Substitutions in a minibinder against UPF0237 protein ENN33_10635

The target is UPF0237 protein ENN33_10635 from Ignavibacteria.

Target sequence: MEKFPADDSTPASNELAEGRVIITSFGLNEPGIVAAITKSLSEAKCDIQDISQKLMEEFFTMIMIVDITNSPKDFKELQQELKEVAEKLNIKIYLQHEDVFRMMHRL

Starting binder sequence: DEEERERLLEVFAPILSEILEGFKSDMREIIRRASEEGGESDDEVEEKLDKMVEALSRLMFEKYARLL

Structure prediction before any mutation:
Amino acid sequence: MEKFPADDSTPASNELAEGRVIITSFGLNEPGIVAAITKSLSEAKCDIQDISQKLMEEFFTMIMIVDITNSPKDFKELQQELKEVAEKLNIKIYLQHEDVFRMMHRL
Amino acid sequence: DEEERERLLEVFAPILSEILEGFKSDMREIIRRASEEGGESDDEVEEKLDKMVEALSRLMFEKYARLL
Repeated sequence: MEKFPADDSTPASNELAEGRVIITSFGLNEPGIVAAITKSLSEAKCDIQDISQKLMEEFFTMIMIVDITNSPKDFKELQQELKEVAEKLNIKIYLQHEDVFRMMHRL
Repeated sequence: DEEERERLLEVFAPILSEILEGFKSDMREIIRRASEEGGESDDEVEEKLDKMVEALSRLMFEKYARLL
């Protein structure tokens, strides 16, 4: 699992992987959740462009917009790392690339 | 602009609805686990679920509309 087939067969390197990811998370609110998520993103050289959170009693929901253009990690690697953060914190984290919504907008 | 917002809703609503439906199962599980400590009824769990879905839906709409 050290290498994905797309890495070598994708001549459109990091430049074509440009763009933003929408990160959705929710769960039981605890101190340090935002810090853990932003630390993982910062270590991956991601640029956090927007954070919005809503607290509801003991729960939270949060959406982040994150530019991954300069990250040495691709979308799938970031997805796996944030899955591990989510398991450690006992919350849910989902990643969606903005291209899904760009394609819809064209229609 | 109200008219532009409604057009965006029509374009994004089916996809946002599918995403929210995928989240509802996970949200309900999280709420139910917390409810076992508090002894809440199924009706109270569903009320909290509705609030979480509404909050996330508003955040999703706000952020996705800005990407356009």

All structures and binding effects here are model predictions, and experiments might show otherwise.

1. L59H replaces a leucine in the binder's second helix that lies against target strand residues S52, Q53, T61 and I63. With this variant, binding is expected to decrease relative to the incumbent, the starting design. The histidine hydrogen-bonds to target S52 and touches K54 and I63, but leaves Q53 and T61. The new bond apparently cannot make up for leucine's nonpolar fit.

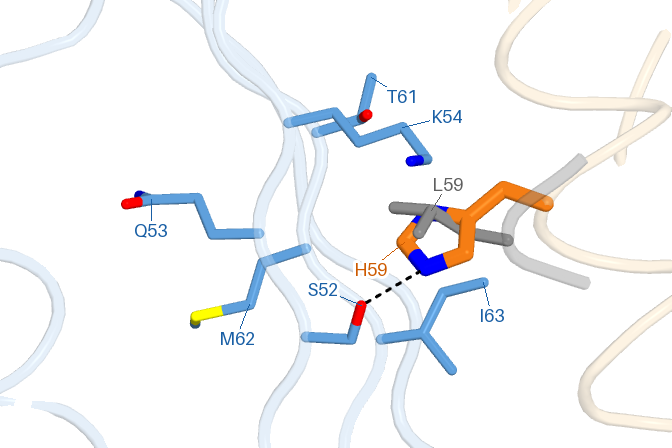
L59H beside target S52, Q53, K54, T61, M62 and I63, with the old side chain gray, the new one orange and target residues blue. In every panel, a dashed line is a polar contact in that particular model; the text goes by what most predictions agree on, which may be fewer bonds.

2. Y64W alters a second-helix tyrosine that contacts target I22 and F101 and hydrogen-bonds to Q96. Predicted binding is preserved, and the incumbent stays. Tryptophan keeps both hydrophobic contacts without the hydrogen bond, suggesting that a large aromatic ring matters more here than the hydroxyl.

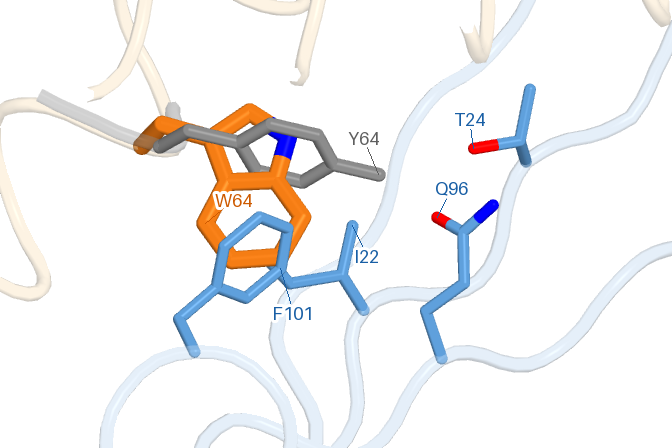
Y64W with target I22, T24, Q96 and F101.

3. K63A shortens a second-helix lysine that lies along target D50, I63 and I65, forming a salt bridge with D50 and a hydrogen bond to S52. The predicted effect on binding is favorable, and K63A is carried forward. Alanine touches only target I65, while binder L59, R66 and L67 gain contacts with target K54, D50 and R20, respectively. A small side chain may let the helix settle against the strands, outweighing the lost polar bonds.

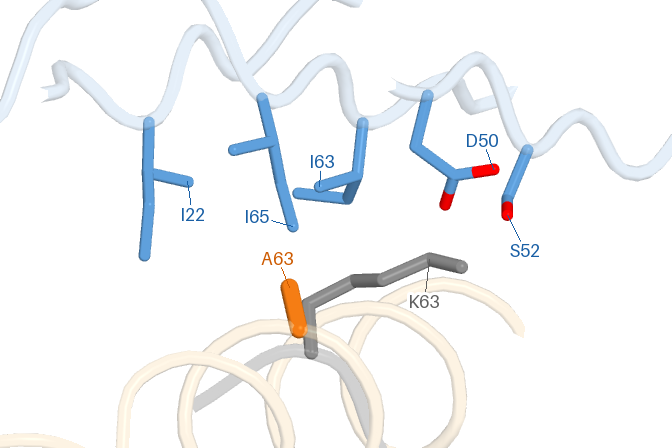
K63A with target I22, D50, S52, I63 and I65.

4. L59N returns to the binder leucine, which now spans target S52 to K54 and T61 to I63. This variant is expected to bind more weakly than the incumbent. Asparagine retains only target I63. Its short, polar side chain seems unable to cover the surface that leucine bridges between the strands.

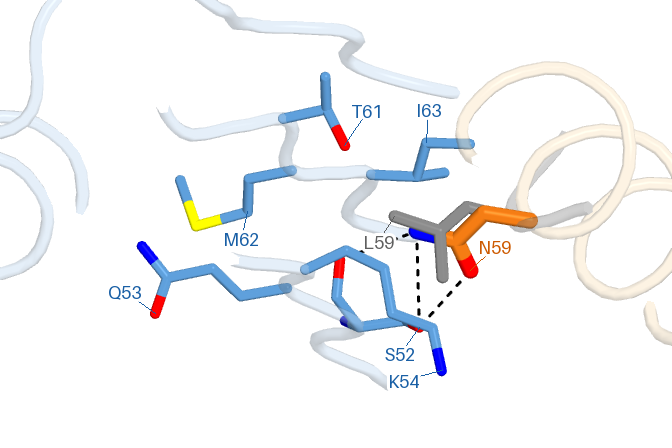
L59N with target S52, Q53, K54, T61, M62 and I63.

5. I31T changes an isoleucine in the binder's first helix that rests against target F59. Predicted binding is greatly diminished. Threonine only grazes F59, and elsewhere binder F23 loses target T24 and Y94, while binder L56 loses target F26. The smaller, more polar residue probably weakens the hydrophobic cluster around F59, with effects that spread across the interface.

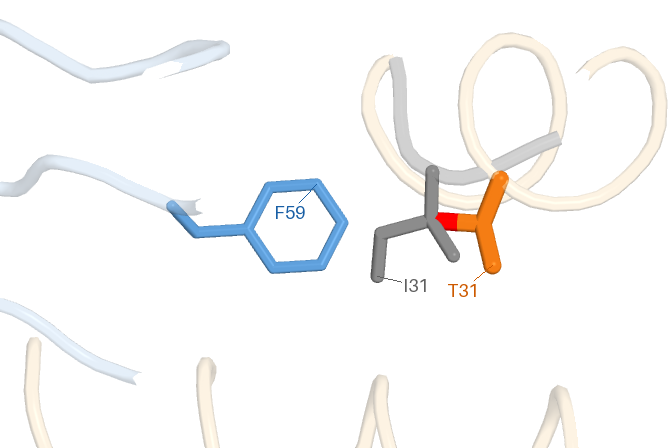
I31T with target F59.

6. M60K replaces a second-helix methionine that makes only faint contact with target I63. The predicted effect is unfavorable. Lysine contacts I63 and hydrogen-bonds to target T24, and the other contacts are unchanged. Burying a charge may cost more than the bond returns, although the contacts alone do not account for the decline.

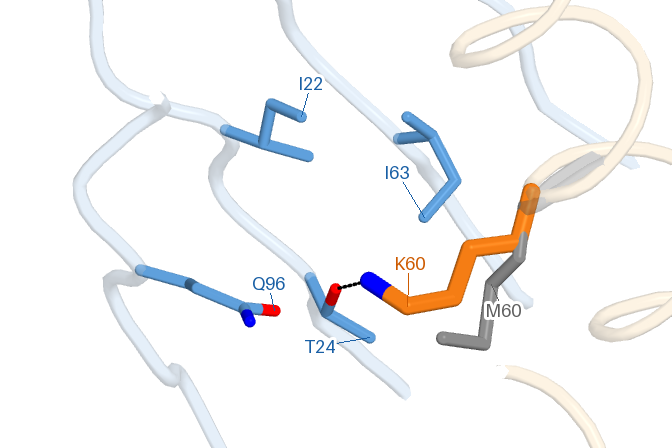
M60K with target I22, T24, I63 and Q96.

7. I15L exchanges a first-helix isoleucine, in contact with target M104, for its isomer. Binding is expected to stay level with the incumbent, which is retained. Leucine touches target F101 instead. One hydrophobic contact replaces another, so this position appears tolerant of a change in branching.

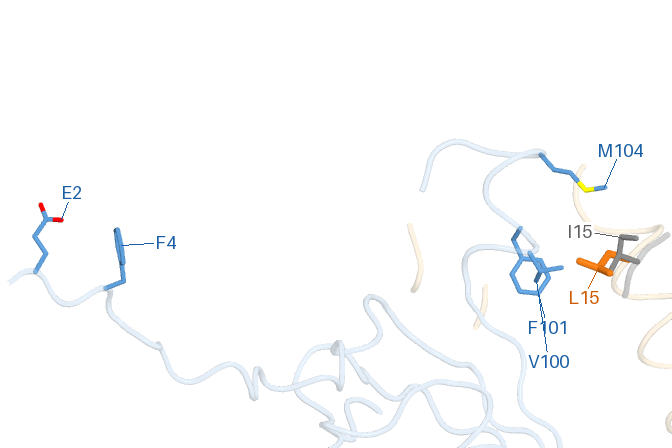
I15L with target E2, F4, V100, F101 and M104.

8. F12L removes a first-helix aromatic ring that sits against target F101. Predicted binding is enhanced, and F12L joins K63A in the incumbent. Leucine itself scarcely reaches F101, but binder I15 moves from target M104 to H105, binder L68 meets target L107, and binder L67 gains a backbone hydrogen bond with target R102. The benefit is probably indirect, with reduced bulk letting the target's C-terminal segment fit differently against the binder.

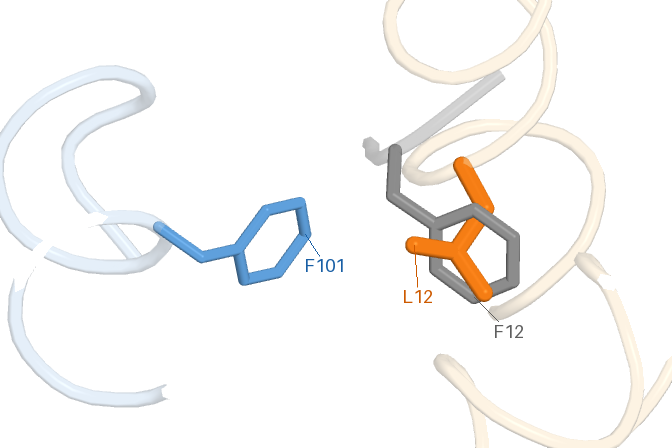
F12L with target F101, the old binder laid onto the new pose.

9. K48F replaces a second-helix lysine that forms salt bridges with target loop residues E57 and E58. The effect on binding is predicted to be unfavorable. Phenylalanine contacts target M56, E57 and F59, but the lysine's salt bridges vanish, as does the one between binder K51 and target E57. This acidic loop seems better served by positive charge than by added hydrophobic surface.

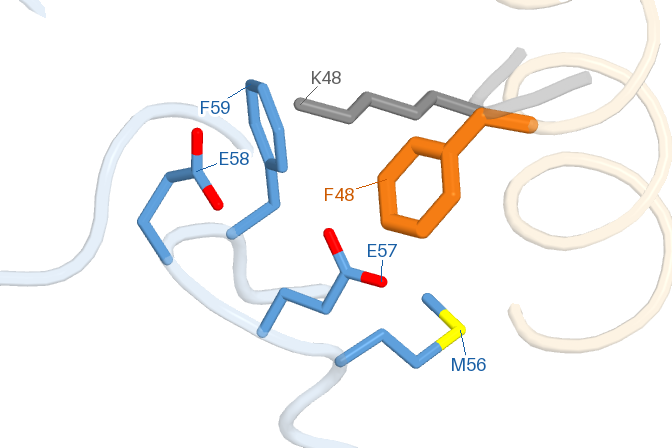
K48F with target M56, E57, E58 and F59.

10. L59M places a longer, unbranched side chain where binder leucine covers target S52 to K54 and T61 to I63. Binding is expected to decrease relative to the incumbent. Methionine keeps these contacts except K54, and binder K51 loses its salt bridge to target E57. Taken with the histidine and asparagine variants, this suggests that the site favors leucine's compact shape as well as its hydrophobicity.

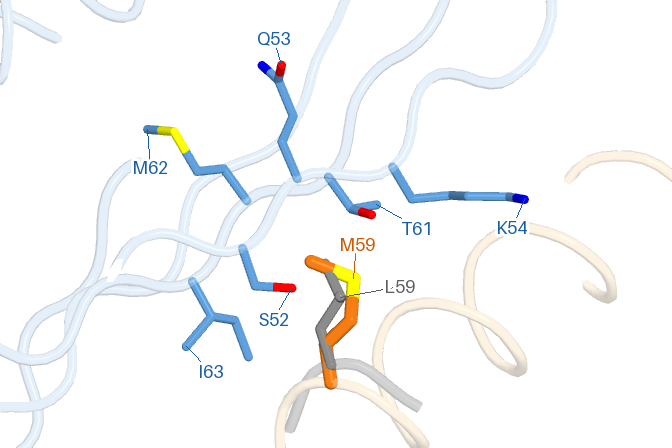
L59M with target S52, Q53, K54, T61, M62 and I63.

11. L68Q changes the binder's last residue, which lies outside the helix and touches target L107. Predicted binding is diminished. Glutamine hydrogen-bonds to the backbone of target F101 and M103, but the L107 contact goes, along with the backbone bond between binder L67 and target R102. The new polar bonds likely disturb an arrangement that the leucine supports.

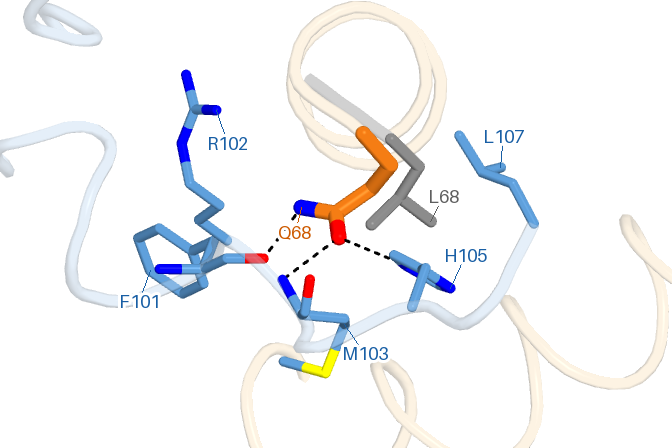
L68Q with target F101, R102, M103, H105 and L107.

12. I15H replaces the binder isoleucine that now contacts target F101, H105 and L107. The computed effect on binding is unfavorable. Histidine touches only target M104, and binder L68 loses target L107. Since leucine was tolerated here in an earlier incumbent, the position appears to favor an aliphatic side chain over a polar ring.

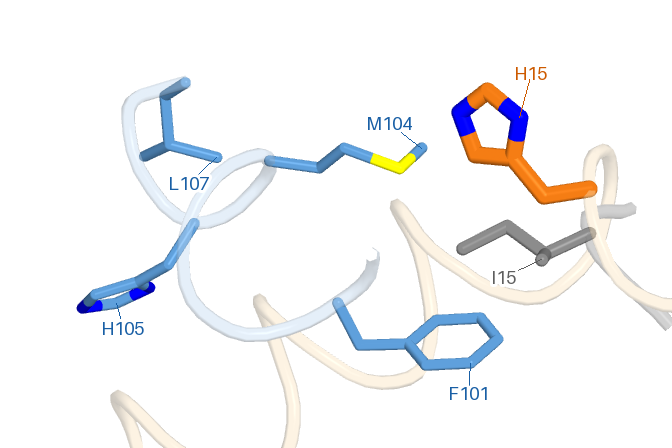
I15H with target F101, M104, H105 and L107.

13. K51R alters a second-helix lysine that forms a salt bridge with target E57. Binding is expected to remain about the same, and the incumbent stays. Arginine keeps the bridge and touches target M56, while binder A55 loses its contact with that methionine. Either basic residue seems able to supply the charge.

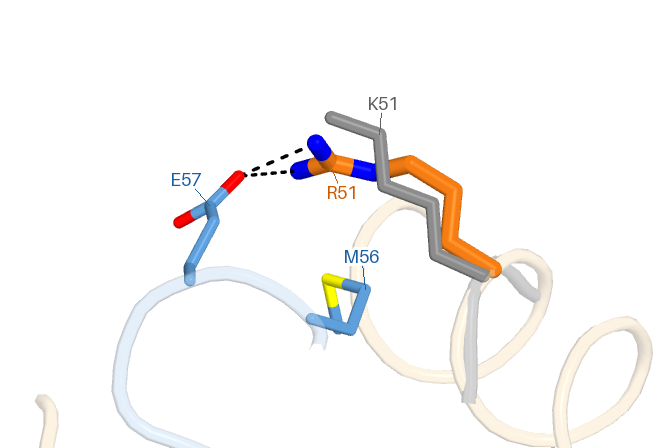
K51R with target M56 and E57.

14. F23R replaces a first-helix phenylalanine that lies against target T24, F26 and Y94. Predicted binding is enhanced, and F23R is added to the incumbent. Arginine gives up T24 but keeps F26 and Y94. Nearby, binder E29 forms a salt bridge with target K92, which binder I30 now also touches. Arginine's long chain and flat, charged tip can suit aromatic neighbors, and the gain may come partly from this and partly from the new K92 contacts.

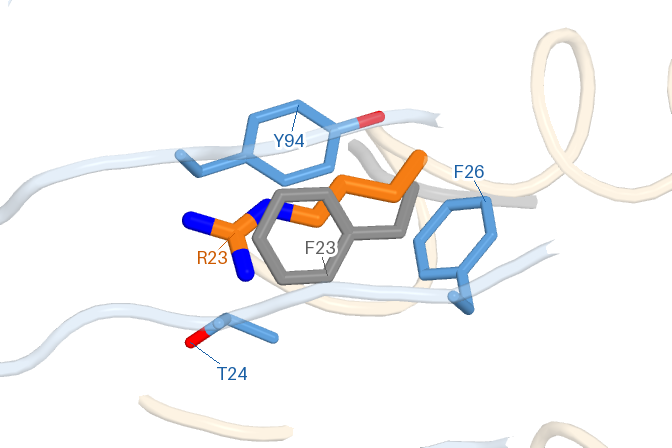
F23R with target T24, F26 and Y94.

15. M60L puts a branched side chain in place of the binder methionine touching target I63. The predicted effect is unfavorable. Leucine also touches I63 and nothing else changes, so the contacts do not explain the result. Because lysine also fares worse, methionine's combination of flexibility and nonpolar character may matter.

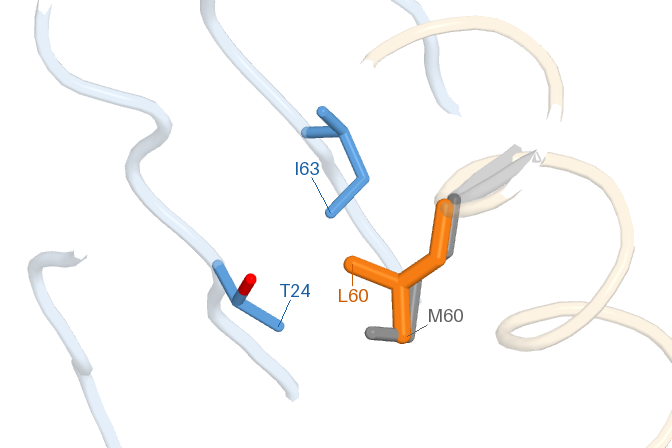
M60L with target T24 and I63.

16. R66K changes an arginine late in the binder's second helix that contacts target D50 and I65 and forms a salt bridge with D50. Binding is expected to stay level, leaving the incumbent in place. Lysine preserves the salt bridge and the I65 contact, suggesting that positive charge on a long side chain is sufficient.

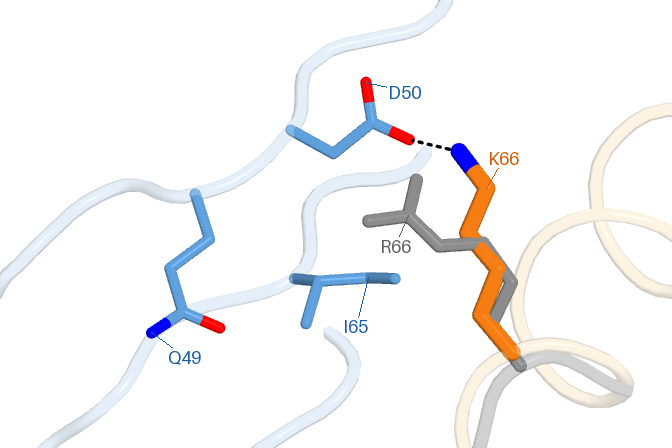
R66K with target Q49, D50 and I65.

17. A63W enlarges the binder alanine that faces target I63 and I65. Predicted binding is greatly diminished. Tryptophan additionally reaches target I22 and F101, but binder L12 loses target F101, binder Y64 loses target Q96, and the bridge from binder E29 to target K92 breaks. Binder R58 also comes close to the like-charged target K54. The ring probably forces the helix out of position, consistent with alanine outperforming lysine here.

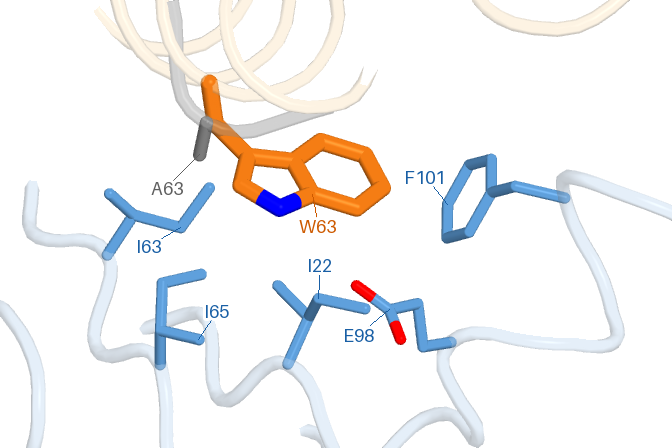
A63W with target I22, I63, I65, E98 and F101.

18. Y64I removes the binder ring that contacts target I22, Q96 and F101. Binding is expected to decrease relative to the incumbent. Isoleucine keeps I22 and F101 but not Q96, which hydrogen-bonds to binder R23 instead, and binder L56 loses target T24. Given the earlier tolerance of tryptophan, a broad aromatic side chain likely fills this space better than a smaller aliphatic one.

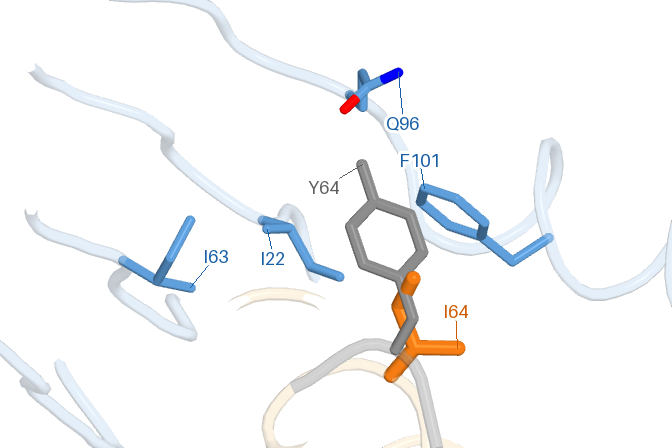
Y64I with target I22, I63, Q96 and F101.

19. L56I shifts the branch point of a second-helix leucine that sits on target T24, F26 and T61. Predicted binding is greatly diminished. Isoleucine keeps F26 and T61 but loses T24, while binder L59 loses target M62 and binder Y64 loses target Q96. Branching next to the backbone may fit this central site poorly, and it is also less favorable in a helix.

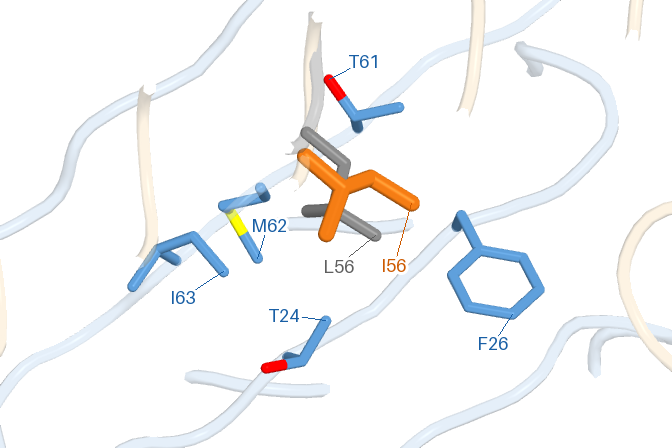
L56I with target T24, F26, T61, M62 and I63.

The best design carries K63A, F12L and F23R. It is predicted to bind far better than the starting design, and its interface is modelled with confidence.

Final binder sequence: DEEERERLLEVLAPILSEILEGRKSDMREIIRRASEEGGESDDEVEEKLDKMVEALSRLMFEAYARLL

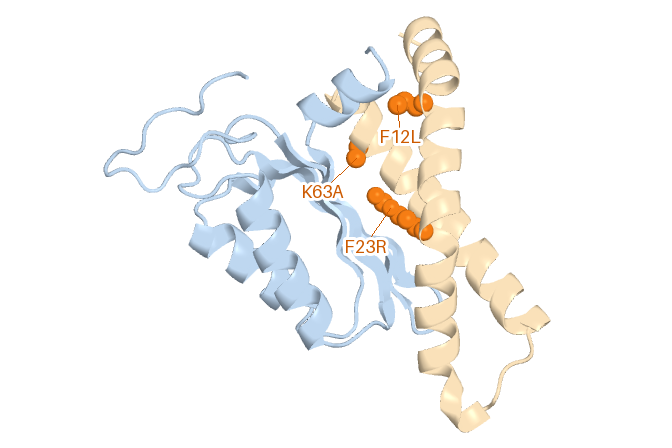
The whole final complex, with the target pale blue, the binder pale orange and side chains that differ from the start as orange spheres.

The predictions favor a binder that covers the target's strands with closely fitted nonpolar side chains. The interface rests on binder L56 over target T24, F26 and T61, binder L59 between target S52 to K54 and T61 to I63, and binder I31 against target F59. Methionine is preferred at binder position 60, and a large aromatic residue at 64, facing target I22 and F101. Binder position 63 should stay small. Near the target's C-terminal segment, the predictions favor leucine over phenylalanine at binder position 12, an aliphatic residue at 15 and leucine at 68.

Positive charge is favored at binder positions 48 and 51, opposite target E57 and E58, and at 66, opposite target D50. Lysine and arginine appear interchangeable at 51 and 66. Arginine is also preferred to phenylalanine at binder position 23, beside target F26 and Y94. The changes to avoid are polar residues at binder positions 15, 31, 59, 60 and 68, bulk at 63, loss of charge at 48, and even conservative reshaping at 56, 59 or 60. In these models, an added hydrogen bond or contact does not by itself make up for a poorer fit.